Student: The target is a bacterial WYL domain-containing protein, possibly just one domain of it.

Target: MSIADAIRTRKLLQFSYDGHPRTVEPHTYGIDGKGHQALRAYQVRGGSESGEYVGWKLFHVAEMRGTAILNQGFTGPRNGYKKGDKAFARIMAEL

Starting nanobody: EVQLLESGGGEVQPGGSLRLSCAASGFTSGTLFMSWYRQAPGKQREWVSVIYSDGSTNYAESVKGRFTISRDNAKNTLYLQMSSLRAEDTAVYYCTSYVRLGGLPFLGEEYWGQGTLVTVKP

Co-folded model of the target and the binder:
Amino acid sequence: MSIADAIRTRKLLQFSYDGHPRTVEPHTYGIDGKGHQALRAYQVRGGSESGEYVGWKLFHVAEMRGTAILNQGFTGPRNGYKKGDKAFARIMAEL
Amino acid sequence: EVQLLESGGGEVQPGGSLRLSCAASGFTSGTLFMSWYRQAPGKQREWVSVIYSDGSTNYAESVKGRFTISRDNAKNTLYLQMSSLRAEDTAVYYCTSYVRLGGLPFLGEEYWGQGTLVTVKP
């Protein structure tokens, strides 16, 4: 399964990013305006440099380490989800 | 299947110290990292610290310099050494383990202990 598959099947993703564990609900996966693969996700557990441990995050896929798809799912988009997210030049998967 | 059992909680005065332990049993060979979380009454569950399989660590800003995470690989036991405890550290502390189950893409599982209560008295 890929990031796109986790979005399509609504499974949580777990990975390390900037030295912090991240458990997230993946919402939009695609290519940003600079041509990098990116993931818009709602972080539900883990750490963050900002101290905001729960909420919307934009991750560069190249910086994600040890990505795993968890057996745990989620029911739907979090409040604040924007279909057709303008941060992306090309959307490869979204809810 | 991984089973996690926390111990070491209790009552302590402000400024005091406690060491929490988390004994891991079952199939632990795929462990990617282990973490401590805590939940104070009426609050959201909060990440506290992580230790990765390579030994690297990280901490929530609120506990940096006061808490130290460590692991004894021979005993499959995770520790949290807490010092300079404050009233706001009062919470149930949970041990977690993130384990790779295998497959492509990687499939993972998150395991949780039942928690151990730490109370910092006024």
């Amino acid at each position: 399964m890929s990031i796109a598959d986790a979005i399509r099947t609504r499974k949580l993703l777990q990975f390390s990013y900037d030295g912090h564990p991240r458990t997230v609900e993946p919402h939009t996966y695609g290519i940003d305006g600079k041509g990098h693969q990116a993931l818009r996700a709602y972080q539900v557990r883990g750490g963050s440099e900002s101290g905001e441990y729960v909420g919307w995050k934009l991750f560069h896929v190249a910086e994600m380490r040890g990505t795993a798809i968890l057996n745990q799912g989620f029911t739907g988009p979090r409040n604040g989800y924007k279909k057709g997210d303008k941060a992306f030049a090309r959307i490869m998967a979204e809810l | 299947e991984v089973q996690l059992l926390e111990s070491g909680g209790g009552e302590v005065q402000p400024g005091g110290s406690l060491r929490l332990s988390c004994a891991a049993s079952g199939f632990t060979s795929g462990t990617l990292f282990m973490s401590w979380y805590r939940q104070a009454p009426g609050k959201q569950r909060e990440w506290v610290s992580v230790i990765y399989s390579d030994g690297s660590t990280n901490y929530a800003e609120s506990v940096k310099g006061r808490f130290t995470i460590s692991r004894d690989n021979a005993k499959n036991t995770l520790y949290l050494q807490m010092s300079s405890l404050r009233a706001e550290d009062t919470a149930v502390y949970y041990c977690t383990s993130y384990v790779r189950l295998g497959g492509l893409p990687f499939l993972g599982e998150e395991y949780w202990g039942q928690g151990t209560l730490v109370t910092v008295k006024p």

Where does the nanobody sit?

Tutor: On a patch of strands and loops. All structures and outcomes here are computed, not measured. Numbering runs sequentially along each chain. The binder's framework covers target Arg45 and Gly46, its CDR2 meets target Ser16 and Gly19, and its CDR3 pairs backbones with target Ile69.

Student: Would F33H/G108E/E109K hurt how it sticks?

Tutor: Yes, it's predicted to hurt badly. Originally, Phe33 in CDR1 rests on target Gln14 and Pro21, while Gly108 in CDR3 bonds to target Ile69. The variant has no reliable pose, so the cause is unclear.

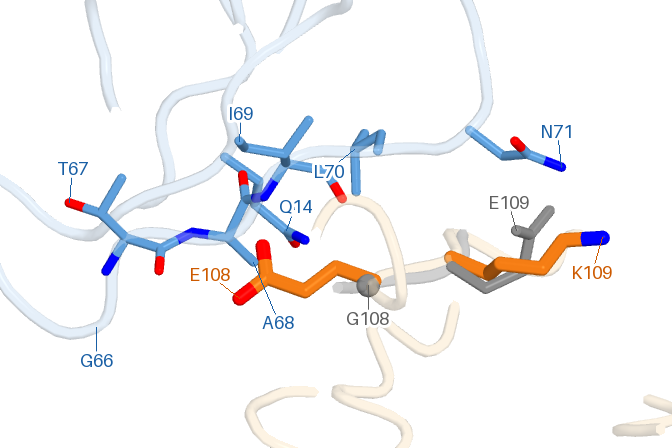
G108E/E109K laid onto the earlier pose near target Ile69 and Asn71, with old side chains gray, new ones orange and target residues blue. These views use one predicted model apiece and draw its polar contacts as dashes; the discussion ignores those that don't recur across predictions.

Student: Suppose someone swaps in Y52S/N58H/E109N. Is that an upgrade?

Tutor: No, a large predicted downgrade, with no dependable pose. CDR2's Tyr52 and Asn58 had supplied hydrogen bonds to target Ser16, Gly19 and His20, so replacing both may remove an anchor.

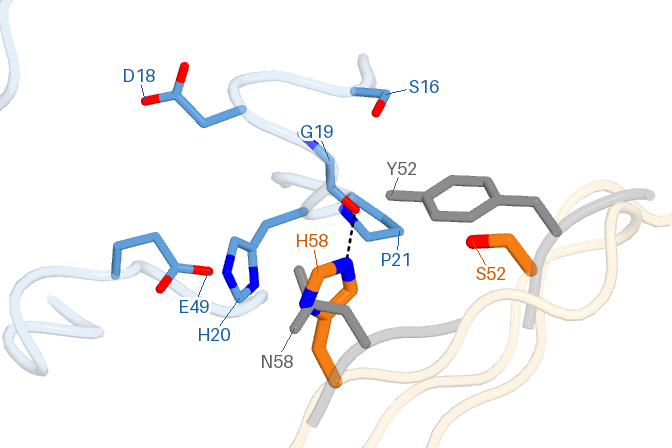
Y52S/N58H near target Ser16, Gly19 and His20.

Student: How does P105I/F106S compare with the incumbent, our best design so far?

Tutor: It probably underperforms the starting design. In CDR3, Ser106 keeps the backbone bond to target Ile69, but Ile105 loses proline's contact with target Met1.

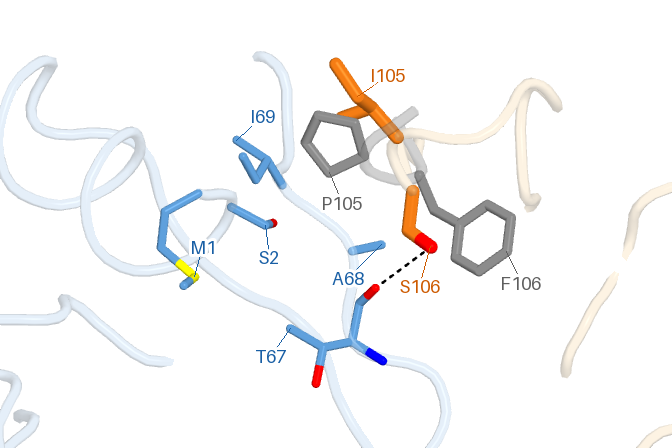
P105I/F106S near target Met1 and Ile69.

Student: Does the nanobody bind better with Y98V/G108A?

Tutor: Yes, it's predicted to, and this becomes the incumbent. Binder Val98 gives up most of tyrosine's packing against target Gln14, but Ala108 adds a backbone bond to target Asn71, and binder Leu107 settles against target Ile69. Alanine may steady the backbone pairing, though either mutation could be responsible.

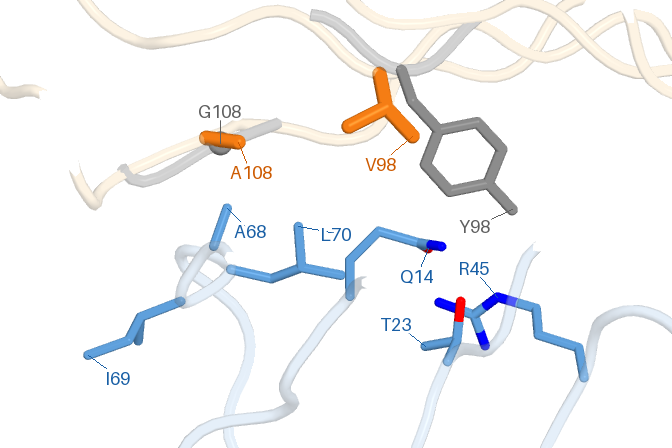
Y98V/G108A near target Gln14, Ile69 and Leu70.

Student: Does Y52A/N58D/V98I compromise binding?

Tutor: Yes, it's expected to. Binder Ile98 gains packing against target Gln14 and Leu70, but CDR2 loses its hydrogen bonds to target Ser16 and Gly19, which seems to matter more.

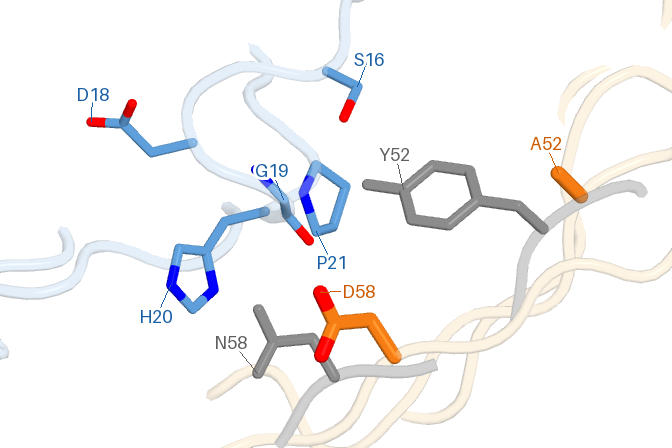
Y52A/N58D near target Ser16 and Gly19.

Student: Would V98W/F106N/E110V hurt?

Tutor: Yes, the predicted harm is large, and no pose is trustworthy. Valine cannot replace binder Glu110's salt bridge to target Arg45, and tryptophan may crowd the interface, but both explanations are inferences.

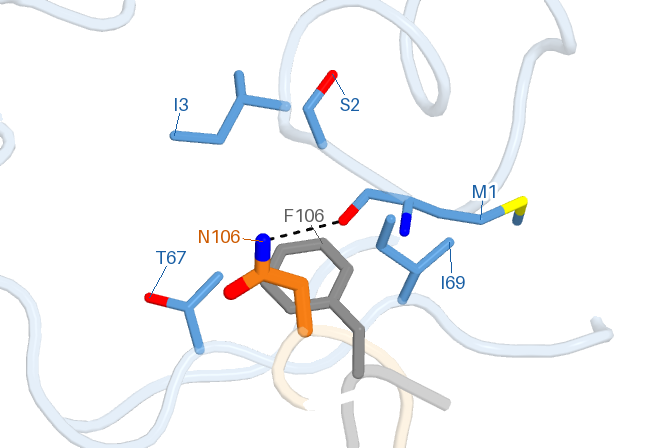
F106N near target Met1 and Ile69.

Student: Suppose we try N58R/F106D/E110Y. An upgrade?

Tutor: No, a predicted downgrade. Binder Tyr110 lies against target Gln14 and Leu70 but forfeits the salt bridge. Binder Arg58 and Asp106 also lose the hydrogen bonds to target Gly19 and Ile69. The added packing apparently cannot compensate.

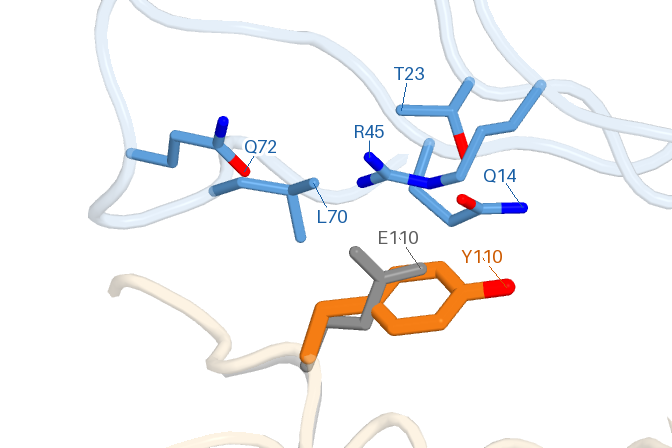
E110Y near target Gln14, Arg45 and Leu70.

Student: Evaluate V98S/A108S against the incumbent.

Tutor: It probably matches it, so the incumbent stays. Binder Ser98 gains a hydrogen bond to target Gln14, and binder Ser108 preserves the backbone pairing. The new bond may only repay the cost of taking a hydroxyl out of water.

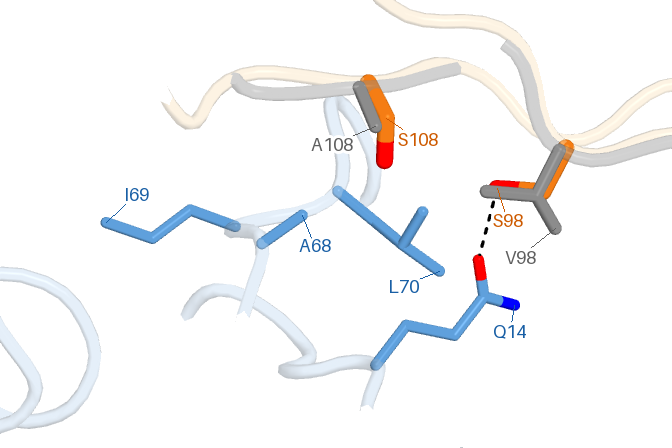
V98S/A108S near target Gln14 and Ile69.

Student: Is binding better with F33W/L107Y?

Tutor: No, it's modelled as about the same. The binder's larger rings keep the old contacts and reach further, Trp33 to target Phe15 and Tyr107 to target Met1, without evident benefit.

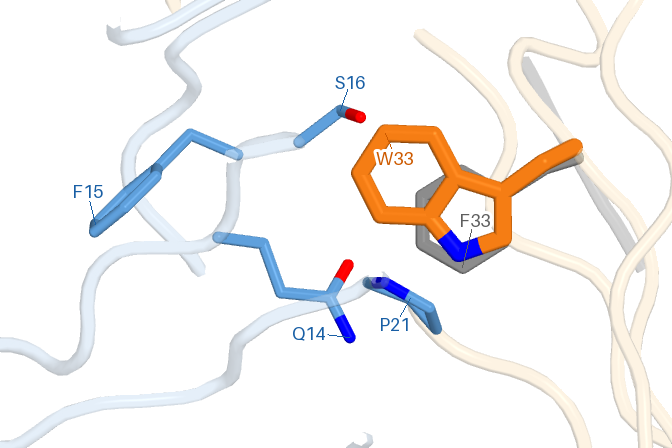
F33W near target Gln14, Phe15 and Pro21.

Student: Does E109Y/E110Q compromise binding?

Tutor: Yes, severely, by prediction. Binder Gln110 still hydrogen-bonds to target Arg45 but lacks the charge for a salt bridge, a plausible cause. Binder Tyr109, now against target Asn71, could contribute too, and binder Leu107 loses contact with target Ile69.

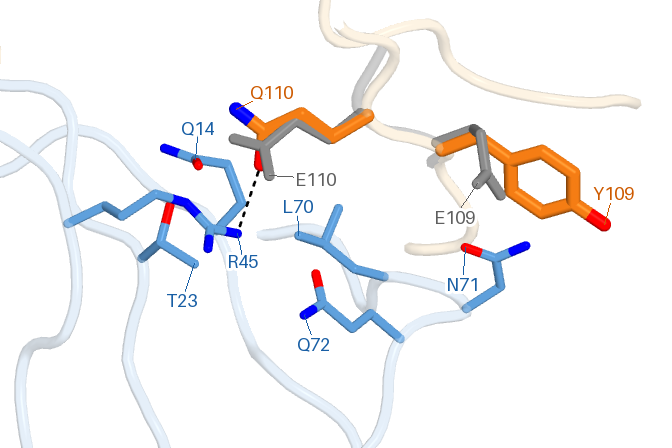
E109Y/E110Q near target Arg45 and Asn71.

Student: Would F33Y/S35R hurt?

Tutor: Yes, it's predicted to hurt greatly. Ser35 in CDR1 only grazes target Pro21, and a long, charged arginine may not fit there. Without a credible pose, that remains a guess.

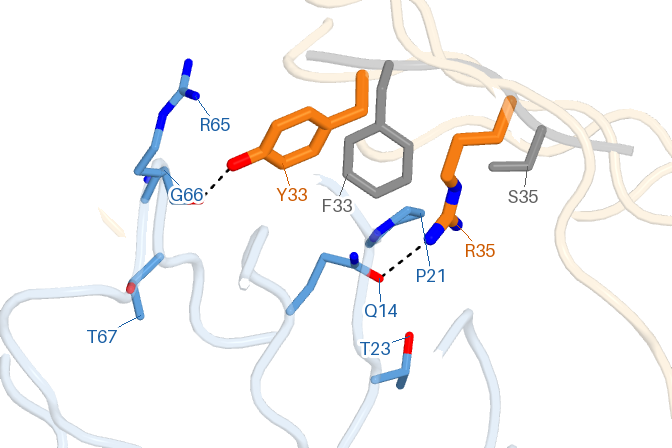
F33Y/S35R near target Gln14 and Pro21.

Student: Would swapping in Y52T/N58S be an upgrade?

Tutor: No, a computed downgrade. Binder Ser58 keeps the bond to target Gly19, but binder Thr52 no longer reaches target Ser16, which suggests the missing ring matters.

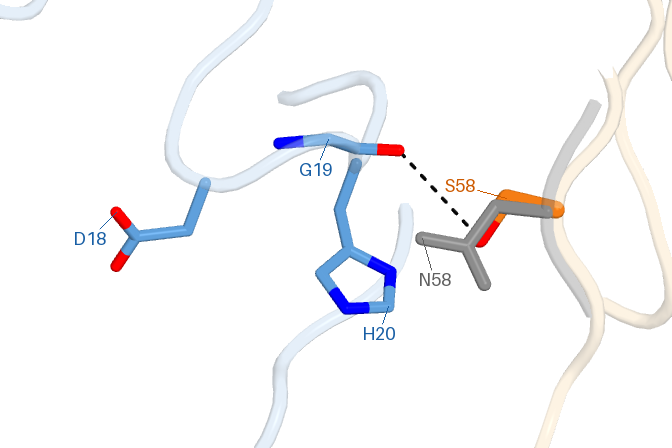
N58S near target Gly19 and His20.

Student: How does F33L/E110D compare?

Tutor: It probably matches the incumbent. Binder Asp110 is shorter but retains the salt bridge to target Arg45, while binder Leu33 merely brushes target Gln14. The charge seems to count for more than phenylalanine's packing.

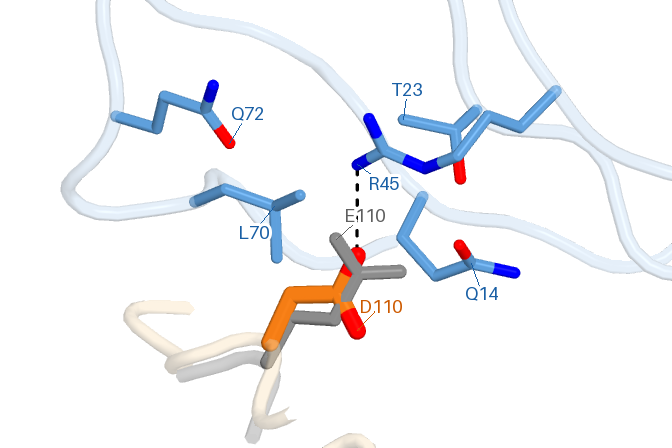
E110D near target Arg45.

Student: Does it bind better with Y52F/F106G?

Tutor: No, predicted binding is about the same. Binder Phe52 loses the hydrogen bond but lies against target Ser16 and Gly19, so the ring may suffice. Binder Gly106 holds the backbone bond to target Ile69 without any side chain.

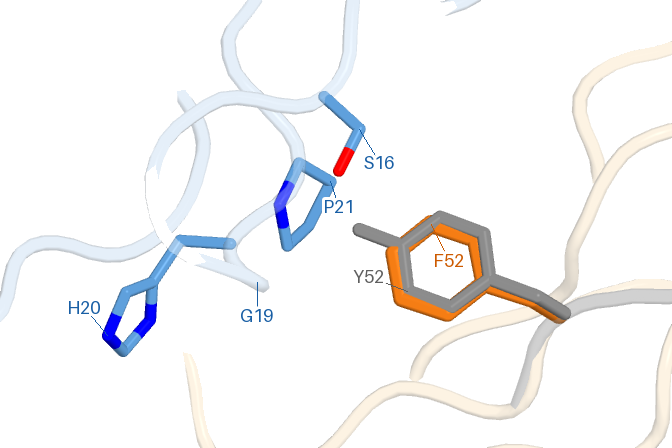
Y52F near target Ser16 and Gly19.

Student: Does A108I/E109A compromise binding?

Tutor: Yes, it's predicted to. Binder Ile108 keeps the backbone bonds and adds packing against target Gln14, Ala68 and Leu70, while binder Ala109 loses only glancing contacts. The contacts don't explain this decline.

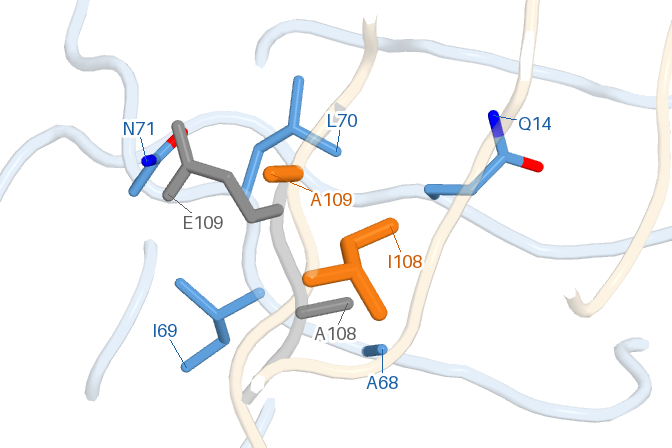
A108I/E109A near target Ala68, Leu70 and Asn71.

Student: Would N58L/F106H hurt?

Tutor: Yes, it's expected to. Binder His106 retains its backbone bond, but Leu58's side chain cannot hydrogen-bond to target Gly19. Binder Tyr52 also leaves target Ser16, so CDR2's grip may loosen as a whole.

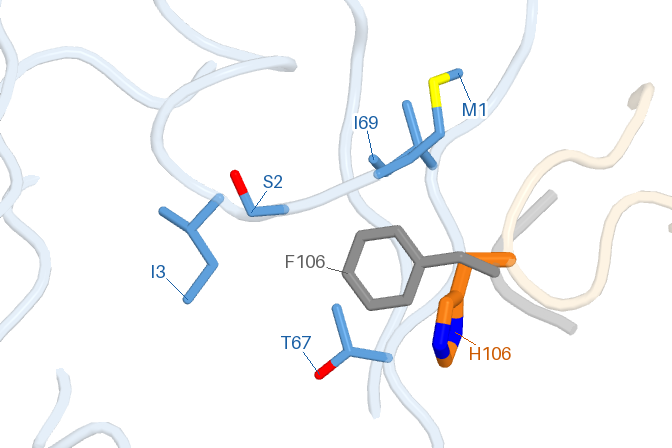
F106H near target Met1 and Ile69.

Student: Suppose someone swaps in F106G/L107Y. An upgrade?

Tutor: Yes, a predicted upgrade, and the new incumbent. Binder Gly106 and Tyr107 keep the same backbone bond and packing with target Ile69, so the contacts offer no explanation. Each mutation appeared earlier in a neutral variant, so context may matter.

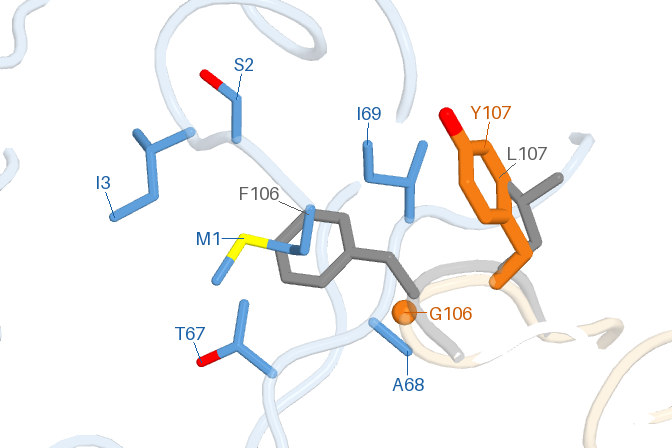
F106G/L107Y near target Met1 and Ile69.

Student: Evaluate L32M/F33V/L101I against that incumbent.

Tutor: It probably outperforms it, and the mutations are kept. In CDR1, Met32 gains contact with target Ala68, while Val33 gives up target Gln14 and Pro21. Binder position 101 has no stable contact before or after. Methionine's flexible reach may help, but no variant isolates it.

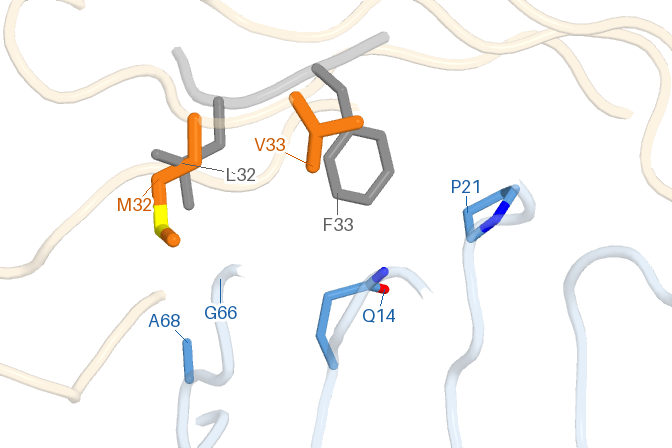
L32M/F33V near target Gln14, Pro21 and Ala68.

Student: Which design is best overall?

Tutor: The one carrying L32M/F33V/Y98V/L101I/F106G/L107Y/G108A. It is predicted to bind far better than the start, with a confidently modelled interface.

Final sequence: EVQLLESGGGEVQPGGSLRLSCAASGFTSGTMVMSWYRQAPGKQREWVSVIYSDGSTNYAESVKGRFTISRDNAKNTLYLQMSSLRAEDTAVYYCTSVVRIGGLPGYAEEYWGQGTLVTVKP

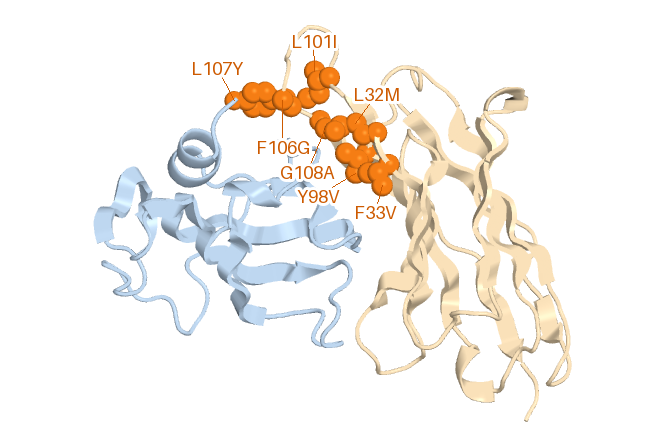
The final complex, with the target pale blue, the binder pale orange and side chains that differ from the start as orange spheres.

Student: So what does this target want from a binder?

Tutor: The predictions favor an acidic side chain at binder position 110 facing target Arg45, an aromatic ring at 52 against target Ser16, and a hydrogen-bond donor such as asparagine at 58 for the backbone of target Gly19. Framework Tyr37, Trp47, Val50 and Trp112 cover the surface around target Pro21, Arg45 and Gly46, though no variant tests them.

They also favor CDR3 backbone pairing with target Ile69 and Asn71, best with binder Gly106, Tyr107 and a small residue at 108. A compact residue at binder position 98 and methionine at 32 accompany gains, while 33 needs no ring. They disfavor variants that remove the charge at 110, strip the ring from 52, or put bulk at 35 or 108. Because the mutations come in groups, each of these preferences is an inference.